Researcher: The target is a protein from Maioricimonas rarisocia, listed as "Signal peptide prediction"; the binder is an 82-residue minibinder.
Target sequence: MGEPRLIHALRRTAGILWASPYTLLGLCIGGVGLCSGGRVRMRDGVIQFYDGGTKWFVQRLPGGQFALAITFGHVVLGQTDASLDISHRHELVHVRQYERWGPLFGPTYLLCSLVLWIMGRRPYRDNPFEVEAYEADRGV
Starting binder: SPVYVWVLPGMTLKEAADYARENDIKYVIAPFPASMFTREQLETGYLDKDSIGEEIPKDYEPQQIYFIGGDDVAVIFRVLPQ

A model of the two together, with the target as the first chain:
């Protein structure tokens, strides 16, 4: 029934390593943000950067004016602590998706969005990864 | 308790604050026309209560603004203690 502590720790470590290219990218962006007036906190095994340069970065991404936060592996870049609080369950789903898909997350996400766009559907809102994350929000 | 709640059609901001306090909800989110805000506010996302106008109950501290589609924005309010 319960997983032995050692096996659980090995699984957590493997997921962290599998997602690590994106986590490193998030740490680089958040780290620059931290030096540019941003802040950082830890919650539920996720490193969260917000305010200052991090907020600026998120707002400048394509569609960033609609985004409260964006996830890179085990890093979440949020505009404010409020936006991190509000989006937490949604972004945790993305963290688990990164653990499952690892380096393939980006290409697979983009392929799904491209197929949806070709089909005349919404490339973001109808993306299966986003649908899964929004369904978790409904449980709030 | 949920972390946030959207203001429902027909609900005033005052009613939403009372509901949020009763249910230990930290944030209330409400839609506004983007035309109520300056370009600087929309670009930076920084607000204060006076910049939104005098209709905002004293129950709230604005935290952030973001676009929700069309010509509308959402404002995230932190619910203040009475």
Every structure here, and every gain, loss or neutral effect, is a computational estimate, not a measurement. The first variant is F67I. The binder's Phe67, in its third strand, packs on the target's Gln65 and Phe66, and its backbone hydrogen-bonds with the Gln65 backbone. How does isoleucine fare?

Modeller: F67I is a poorer predicted binder than the starting design, which stays the running best. Ile67 keeps no steady contact with the target, and the binder's Ile29 also loses its packing on the target's Ile86. A likely reason is that isoleucine lacks the aromatic ring that phenylalanine sets against Phe66.

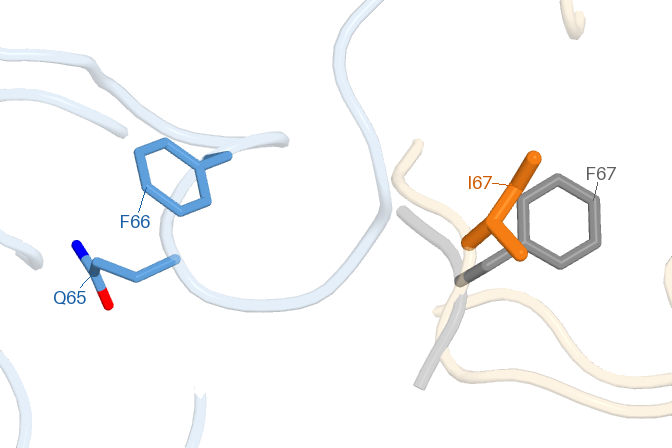
F67I beside the target's Gln65 and Phe66, with the old side chain in gray, the new one in orange and the target's residues in blue. In every panel, a dashed line is a polar contact in that particular model; the discussion ignores those that don't recur across predictions.

Researcher: Next is Q64R, also in the third strand. Gln64 packs on the target's Gln79 and Thr80 and hydrogen-bonds to Thr80. What does arginine do there?

Modeller: It is predicted to be strongly damaging, so the starting design remains the running best. The modelled complex has no reliable placement for the variant, which leaves no new contacts to interpret. Plausibly, a long, charged side chain is a bad exchange for a neutral one at this spot.

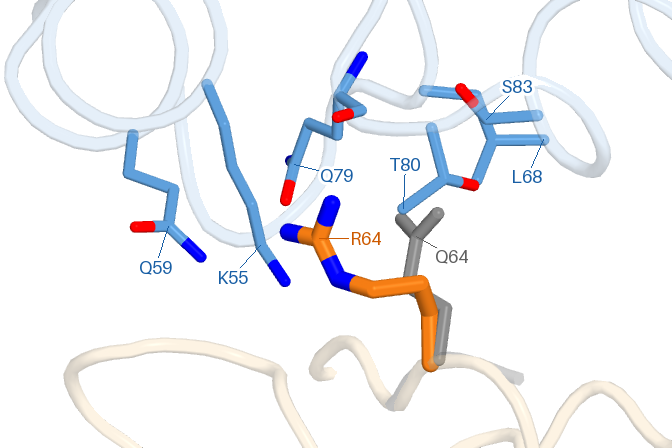
Q64R laid onto the earlier design's pose, near the target's Gln79, Thr80, Leu68 and Ser83.

Researcher: Then Y46E, in a loop after the binder's second helix. Tyr46 makes only slight contact with the target's Lys55. Does glutamate change much?

Modeller: A predicted gain, and a plain one: Y46E becomes the running best. Glu46 still touches Lys55 only lightly in this model, so the contact itself hardly grows. What changes is the charge, and a negative side chain near a positive lysine is the likely reason.

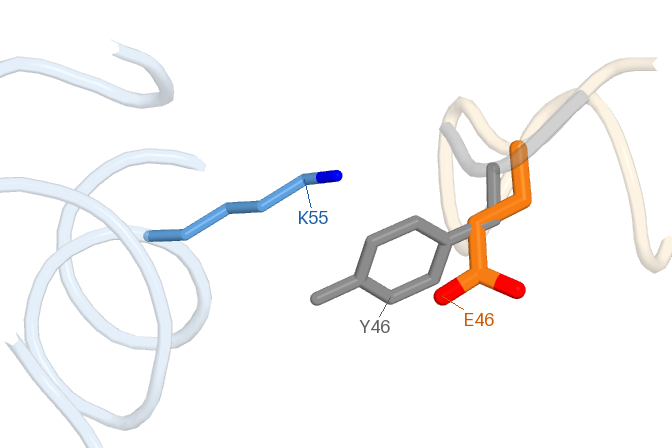
Y46E beside the target's Lys55.

Researcher: Now two substitutions together, Q64F and I76V. Gln64 packs on and hydrogen-bonds to the target's Gln79 and Thr80, while Ile76, in the fourth strand, packs on Ile86. Is the pair tolerated?

Modeller: Yes, with no real predicted change, so the running best stays as it is. Phe64 leaves Gln79 and Thr80 for Leu68, Ala82 and Ser83, and Val76 still packs on Ile86. The whole pose shifts: Glu46 gains a hydrogen bond to Gln59, but Phe67 loses its backbone bond and packing with Gln65. Gains and losses may roughly cancel.

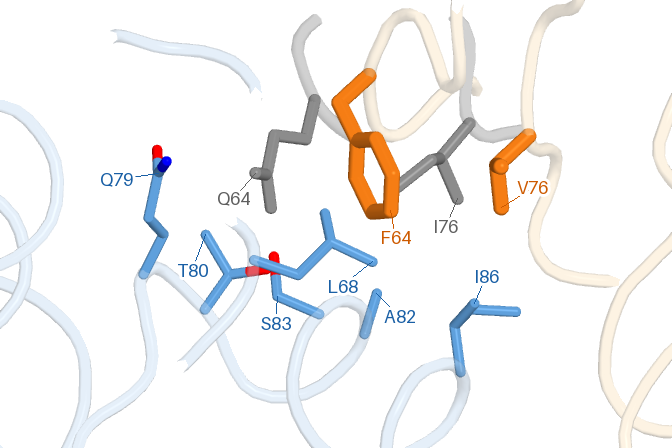
Q64F and I76V, with the target's Leu68, Gln79, Thr80, Ala82, Ser83 and Ile86.

Researcher: The next variant joins I25V, E43Q and I76T. Ile25, in a loop, has no steady contact; Glu43, in the second helix, grazes the target's Gln59 and Arg60; Ile76 packs on Ile86. What comes of the three?

Modeller: A large predicted loss, and the running best is unchanged. No dependable pose emerges, so the contacts cannot say which substitution does the harm. Threonine at 76 is one suspect, since it puts a more polar side chain against the greasy Ile86.

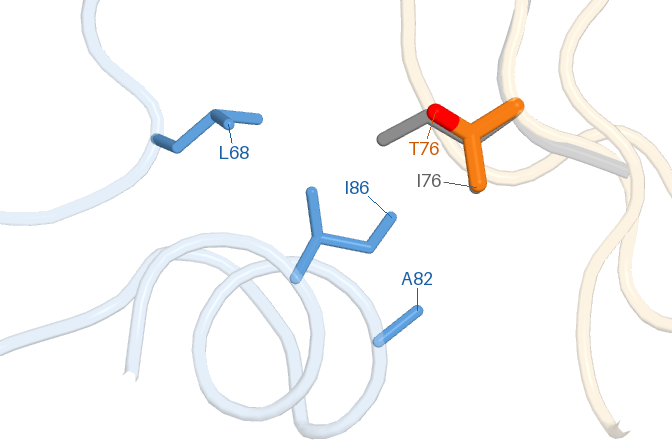
I76T near the target's Ile86, Ala82 and Leu68.

Researcher: Q41E and G70P come as a pair. Gln41 is in the second helix and Gly70 in a loop, and neither has a steady contact with the target. Can they matter?

Modeller: The pair is predicted to be advantageous, and both substitutions join the running best. Yet Glu41 and Pro70 touch the target no more than the old residues did. The contacts don't explain the gain, nor do they show which substitution brings it.

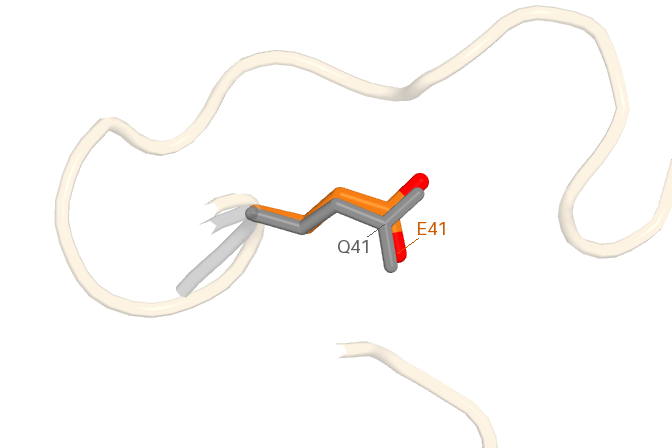
Q41E in the binder's second helix, with no target residue close enough to be drawn.

Researcher: Now T44A, I56V and D72I. Thr44, in the second helix, uses its backbone to hydrogen-bond to the target's Lys55 and Gln59. Ile56, in a loop, and Asp72, in the fourth strand, make no steady contact. What happens?

Modeller: Nothing much: the trio is tolerated, with a predicted effect close to neutral, and none of it is carried forward. Ala44 keeps both hydrogen bonds, as expected when the backbone makes them. Val56 and Ile72 stay clear of the target.

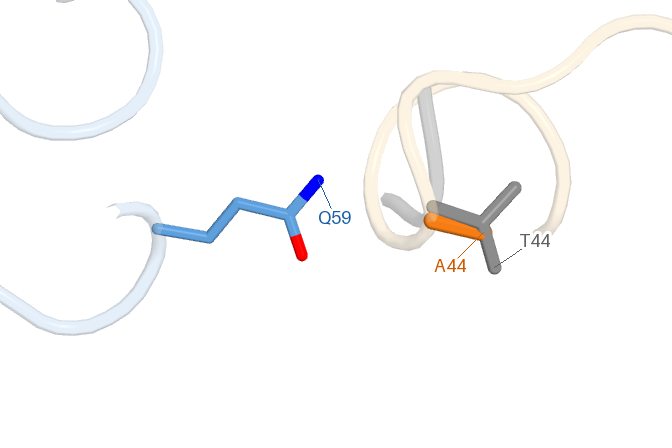
T44A beside the target's Gln59.

Researcher: T44A returns, this time with R39E and Q64L. Arg39, in the second helix, has no steady contact. Thr44 has its two backbone bonds, and Gln64 packs on the target's Gln79 while hydrogen-bonding to Gln79, Thr80 and Ser83. Does losing those side-chain bonds hurt?

Modeller: Not on balance. The variant is a better predicted binder, and all three substitutions enter the running best. Leu64 gives up the hydrogen bonds but packs on both Gln79 and Thr80, while Ala44 keeps its backbone bonds and Glu39 touches nothing. Leucine's greasy side chain may help at 64, though the gain belongs to the three together.

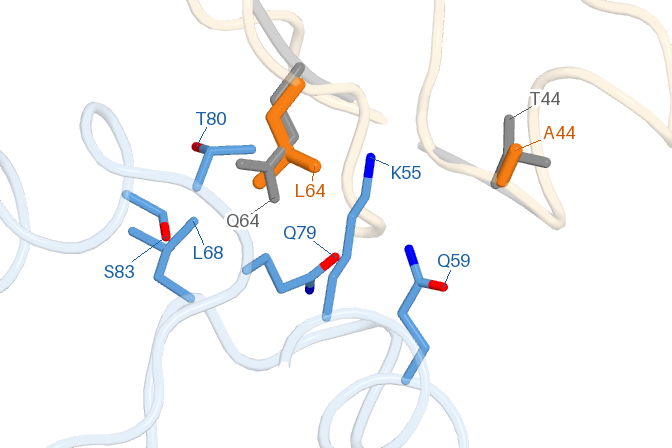
Q64L and T44A, with the target's Lys55, Gln59, Gln79, Thr80 and Ser83.

Researcher: Three third-strand substitutions follow: Q63A, F67Q and I68G. Gln63 packs on the target's Ala82, Phe67 packs on Gln65 and Phe66 and has its backbone bond, and Ile68 just brushes Phe66. What is the forecast?

Modeller: Heavily damaging, with the running best unchanged. Ala63 has only faint contact with Thr80 and Ala82. Gln67 keeps the backbone bond and its packing on Phe66 but no longer packs on Gln65, and Gly68 brushes Phe66 as before. The likely cost is lost side-chain bulk and greasy surface, though the three cannot be separated.

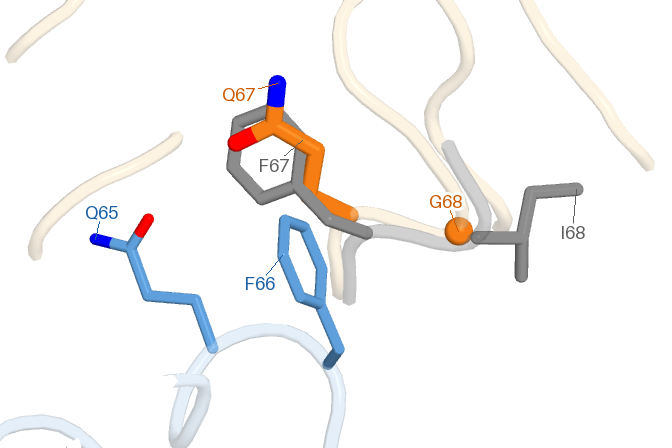
F67Q and I68G beside the target's Gln65 and Phe66.

Researcher: E46K is a single substitution. In the running best, Glu46 now forms a salt bridge with the target's Lys55. What if the charge is reversed?

Modeller: The result is a predicted loss, so Glu46 stays. Lys46 has no steady contact with the target. Two positive side chains would be expected to repel, and here no other substitution clouds the comparison.

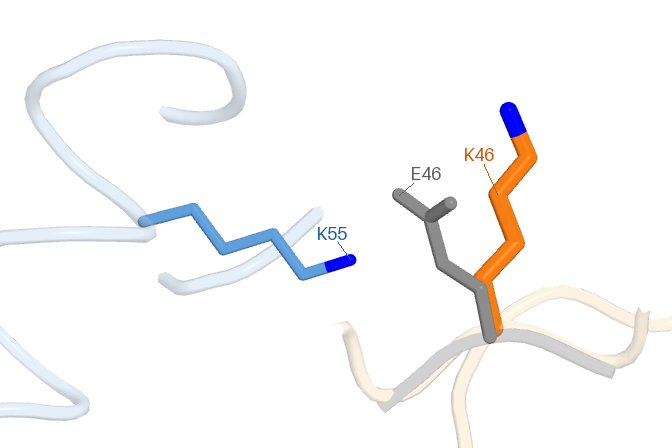
E46K beside the target's Lys55.

Researcher: E46D keeps the negative charge, but it arrives with Y60F and L64Q. Glu46 has its salt bridge with Lys55, Tyr60 in the third strand has no steady contact, and Leu64 packs on Gln79 and Thr80. Does this combination hold up?

Modeller: It is a poorer predicted binder, and the running best stands. Asp46 still pairs with Lys55, and Phe60 remains away from the target. Gln64 even adds hydrogen bonds to Gln79 and Thr80 while packing on both. Those bonds evidently don't rescue the variant, perhaps because a polar side chain is less at home here than leucine, but the blame can't be assigned.

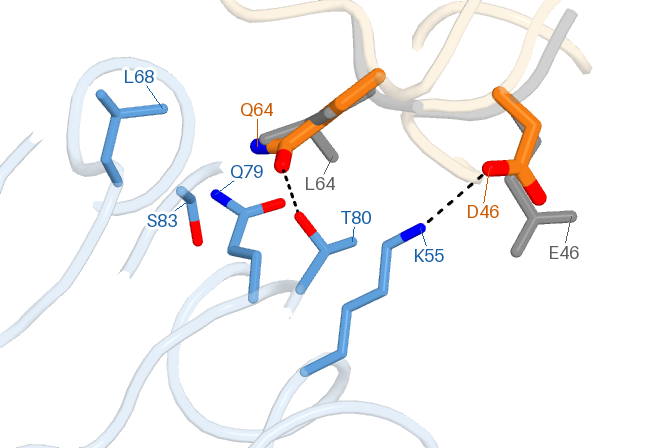
L64Q and E46D, with the target's Lys55, Gln79, Thr80, Leu68 and Ser83.

Researcher: E43L and L64H come next. Glu43 lightly touches the target's Gln59, and Leu64 packs on Gln79 and Thr80. How do they do?

Modeller: Together they bring a predicted loss, and neither is kept. The backbone at Leu43 gains a hydrogen bond to Gln59, and His64 still packs on Gln79 and Thr80. On contacts alone the variant looks sound, so they don't explain the drop; histidine's greater polarity at 64 is one possibility.

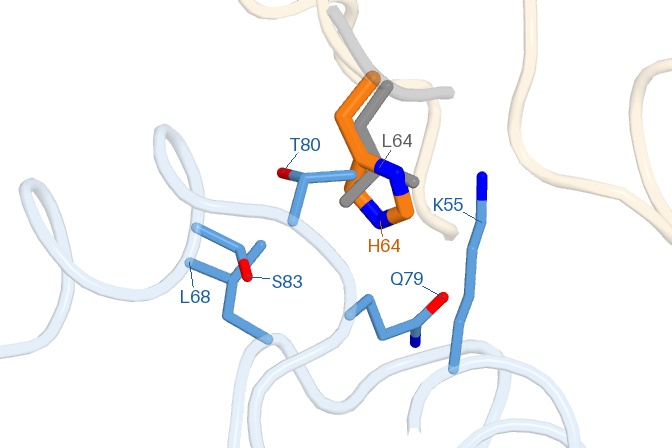
L64H near the target's Gln79, Thr80, Leu68 and Ser83.

Researcher: The next pair is E46Y and F67I. Glu46 has the salt bridge with Lys55; Phe67 packs on Gln65 and Phe66 and has the backbone bond with Gln65. What follows?

Modeller: The predicted loss is large, and the running best doesn't move. Tyr46 only grazes Lys55, so the salt bridge is gone. Ile67 keeps all the listed contacts this time, unlike in the first variant. Losing the charge pair and the aromatic ring may both count, but their shares are unknown.

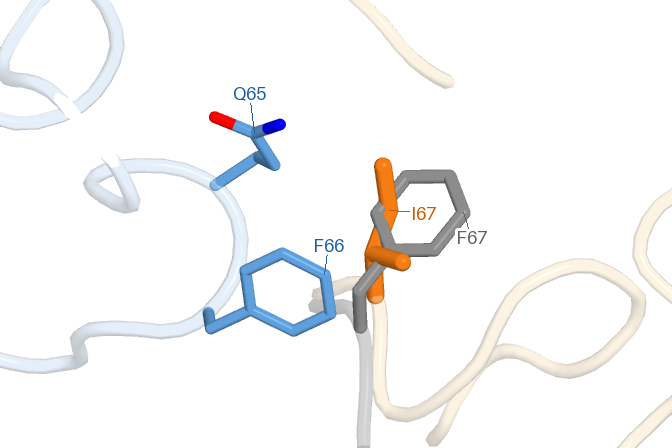
F67I beside the target's Gln65 and Phe66.

Researcher: V5A and E43K are next. Val5, in the first strand, has no steady contact, and Glu43 slightly touches Gln59. Is a lysine at 43 a problem?

Modeller: Apparently not much of one: the pair is predicted to be neutral overall, and the running best is retained. Ala5 makes no steady contact either. Lys43 lies near the target's Arg60, a like charge that would be expected to be unhelpful, yet any penalty is too small to show in the pair.

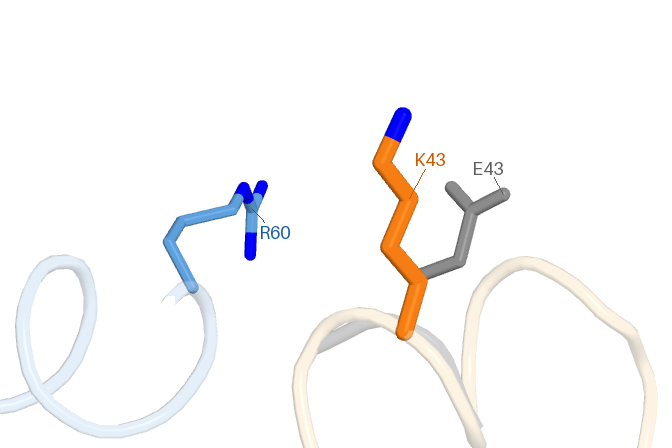
E43K beside the target's Arg60.

Researcher: What about L64A with Y66H? Leu64 packs on Gln79 and Thr80, and Tyr66, in the same strand, packs on the target's Leu68.

Modeller: This pair is predicted to be severely damaging, so both old residues stay. Ala64 only skims Thr80 and Ser83, while His66 still packs on Leu68. Alanine is probably too small to fill leucine's place, though histidine's part in the loss remains open.

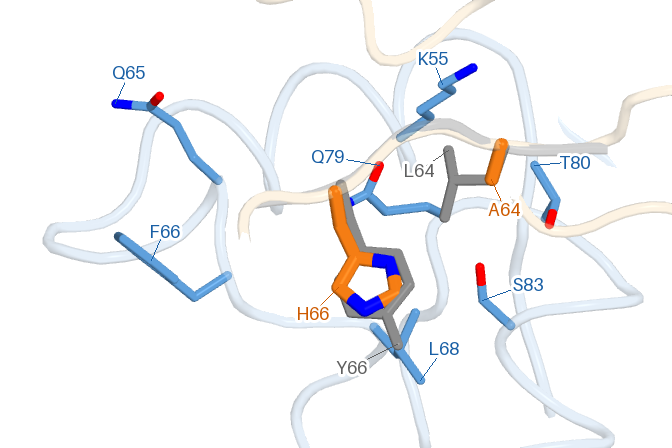
L64A and Y66H, with the target's Leu68, Gln79, Thr80 and Ser83.

Researcher: E43Y stands alone. Glu43 has its slight contact with Gln59. Does a large aromatic side chain find more to hold?

Modeller: Hardly, and the variant is a poorer predicted binder than the running best. Tyr43 makes faint contact with Gln59 and Arg60. Meanwhile Ala44 loses its backbone bond to Lys55, and Glu46 loses its salt bridge with the same lysine. The bulkier side chain may disturb these neighbors.

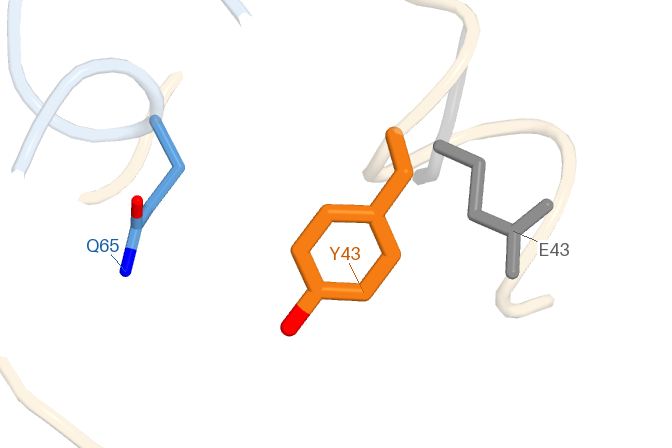
E43Y, with the target's Gln65.

Researcher: Then L64A, F67Y and I76V. Leu64 packs on Gln79 and Thr80, Phe67 on Gln65 and Phe66 with its backbone bond, and Ile76 on Ile86. What is predicted?

Modeller: Another large loss, with nothing carried forward. Tyr67 and Val76 keep the old contacts, but Ala64 is reduced to light touches on Leu68, Gln79, Thr80 and Ser83. Backbone bonds also rearrange: Ala44 loses both of its own, while Glu43, Gly45 and Gln63 each gain one. The small alanine is again a likely contributor, not a proven sole cause.

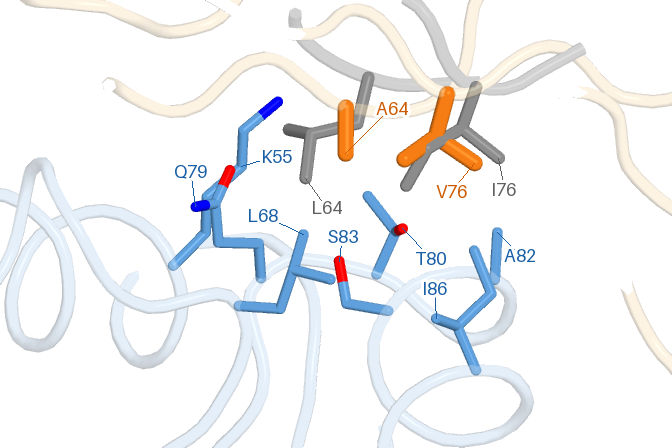
L64A and I76V, with the target's Leu68, Gln79, Thr80, Ala82, Ser83 and Ile86.

Researcher: Last, V3R, Y27N and I29F. Val3, in a loop, packs on the target's Asp85. Tyr27, in the second strand, packs on Ala82, Asp85 and Ile86 and hydrogen-bonds to Asp85. Ile29, in that strand too, packs on Ile86. Can this patch take all three?

Modeller: The prediction is strongly damaging, and no trustworthy pose remains. Arginine's charge could in principle suit Asp85, but it doesn't save the combination. Replacing Tyr27 with the smaller, non-aromatic asparagine is a plausible source of harm, though the three can't be untangled.

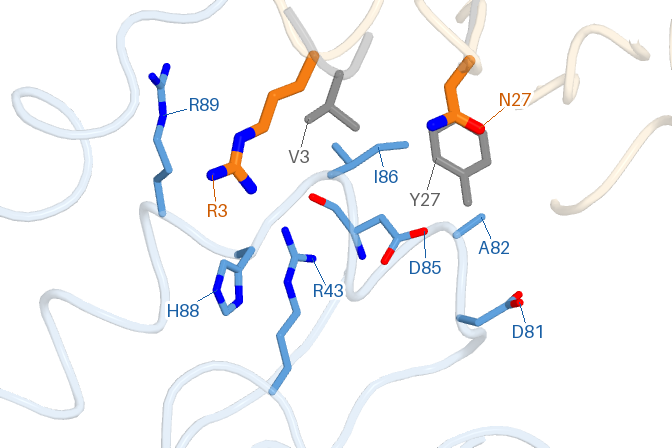
V3R and Y27N laid onto the earlier design's pose, near the target's Asp81, Ala82, Asp85 and Ile86.

Researcher: Which design finishes as the best?

Modeller: The one carrying Y46E, Q41E, G70P, R39E, T44A and Q64L, predicted to be far better than the start.
Final binder: SPVYVWVLPGMTLKEAADYARENDIKYVIAPFPASMFTEEELEAGELDKDSIGEEIPKDYEPQLIYFIGPDDVAVIFRVLPQ

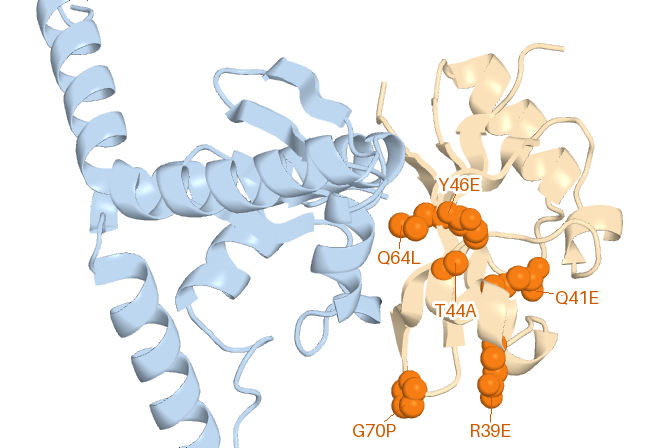
The whole final complex, with the target in pale blue, the binder in pale orange and the side chains that differ from the start as orange spheres.

Researcher: So what does this target want from a binder?

Modeller: The predictions favor a greasy, well-filled third strand. At 67, phenylalanine is the best choice seen: isoleucine alone is worse, and glutamine and tyrosine appear only in failing combinations. At 64, a mid-sized greasy side chain such as leucine looks best. Arginine alone is strongly damaging, alanine sits in two heavily damaged variants, and phenylalanine is tolerated alongside I76V.

At 46, they favor glutamate facing the target's Lys55; lysine there is worse on its own. Aspartate keeps the salt bridge, but its only variant loses ground with two other changes. At 43, avoid tyrosine; the other replacements there are tested only in company.

Around the target's Ile86 and Asp85, keep Val3, Tyr4, Lys26, Tyr27, Ile29 and Ile76: mostly greasy or aromatic side chains, with Lys26 forming a salt bridge to Asp85. Threonine at 76 is suspect, while valine's record is mixed. Gln63 and Tyr66 also carry contacts, on Ala82 and Leu68, and their replacements appear only in failing groups.

Position 44 works through its backbone, so alanine serves. Finally, Q41E, G70P and R39E accompany gains without touching the target, so their individual worth remains unsettled.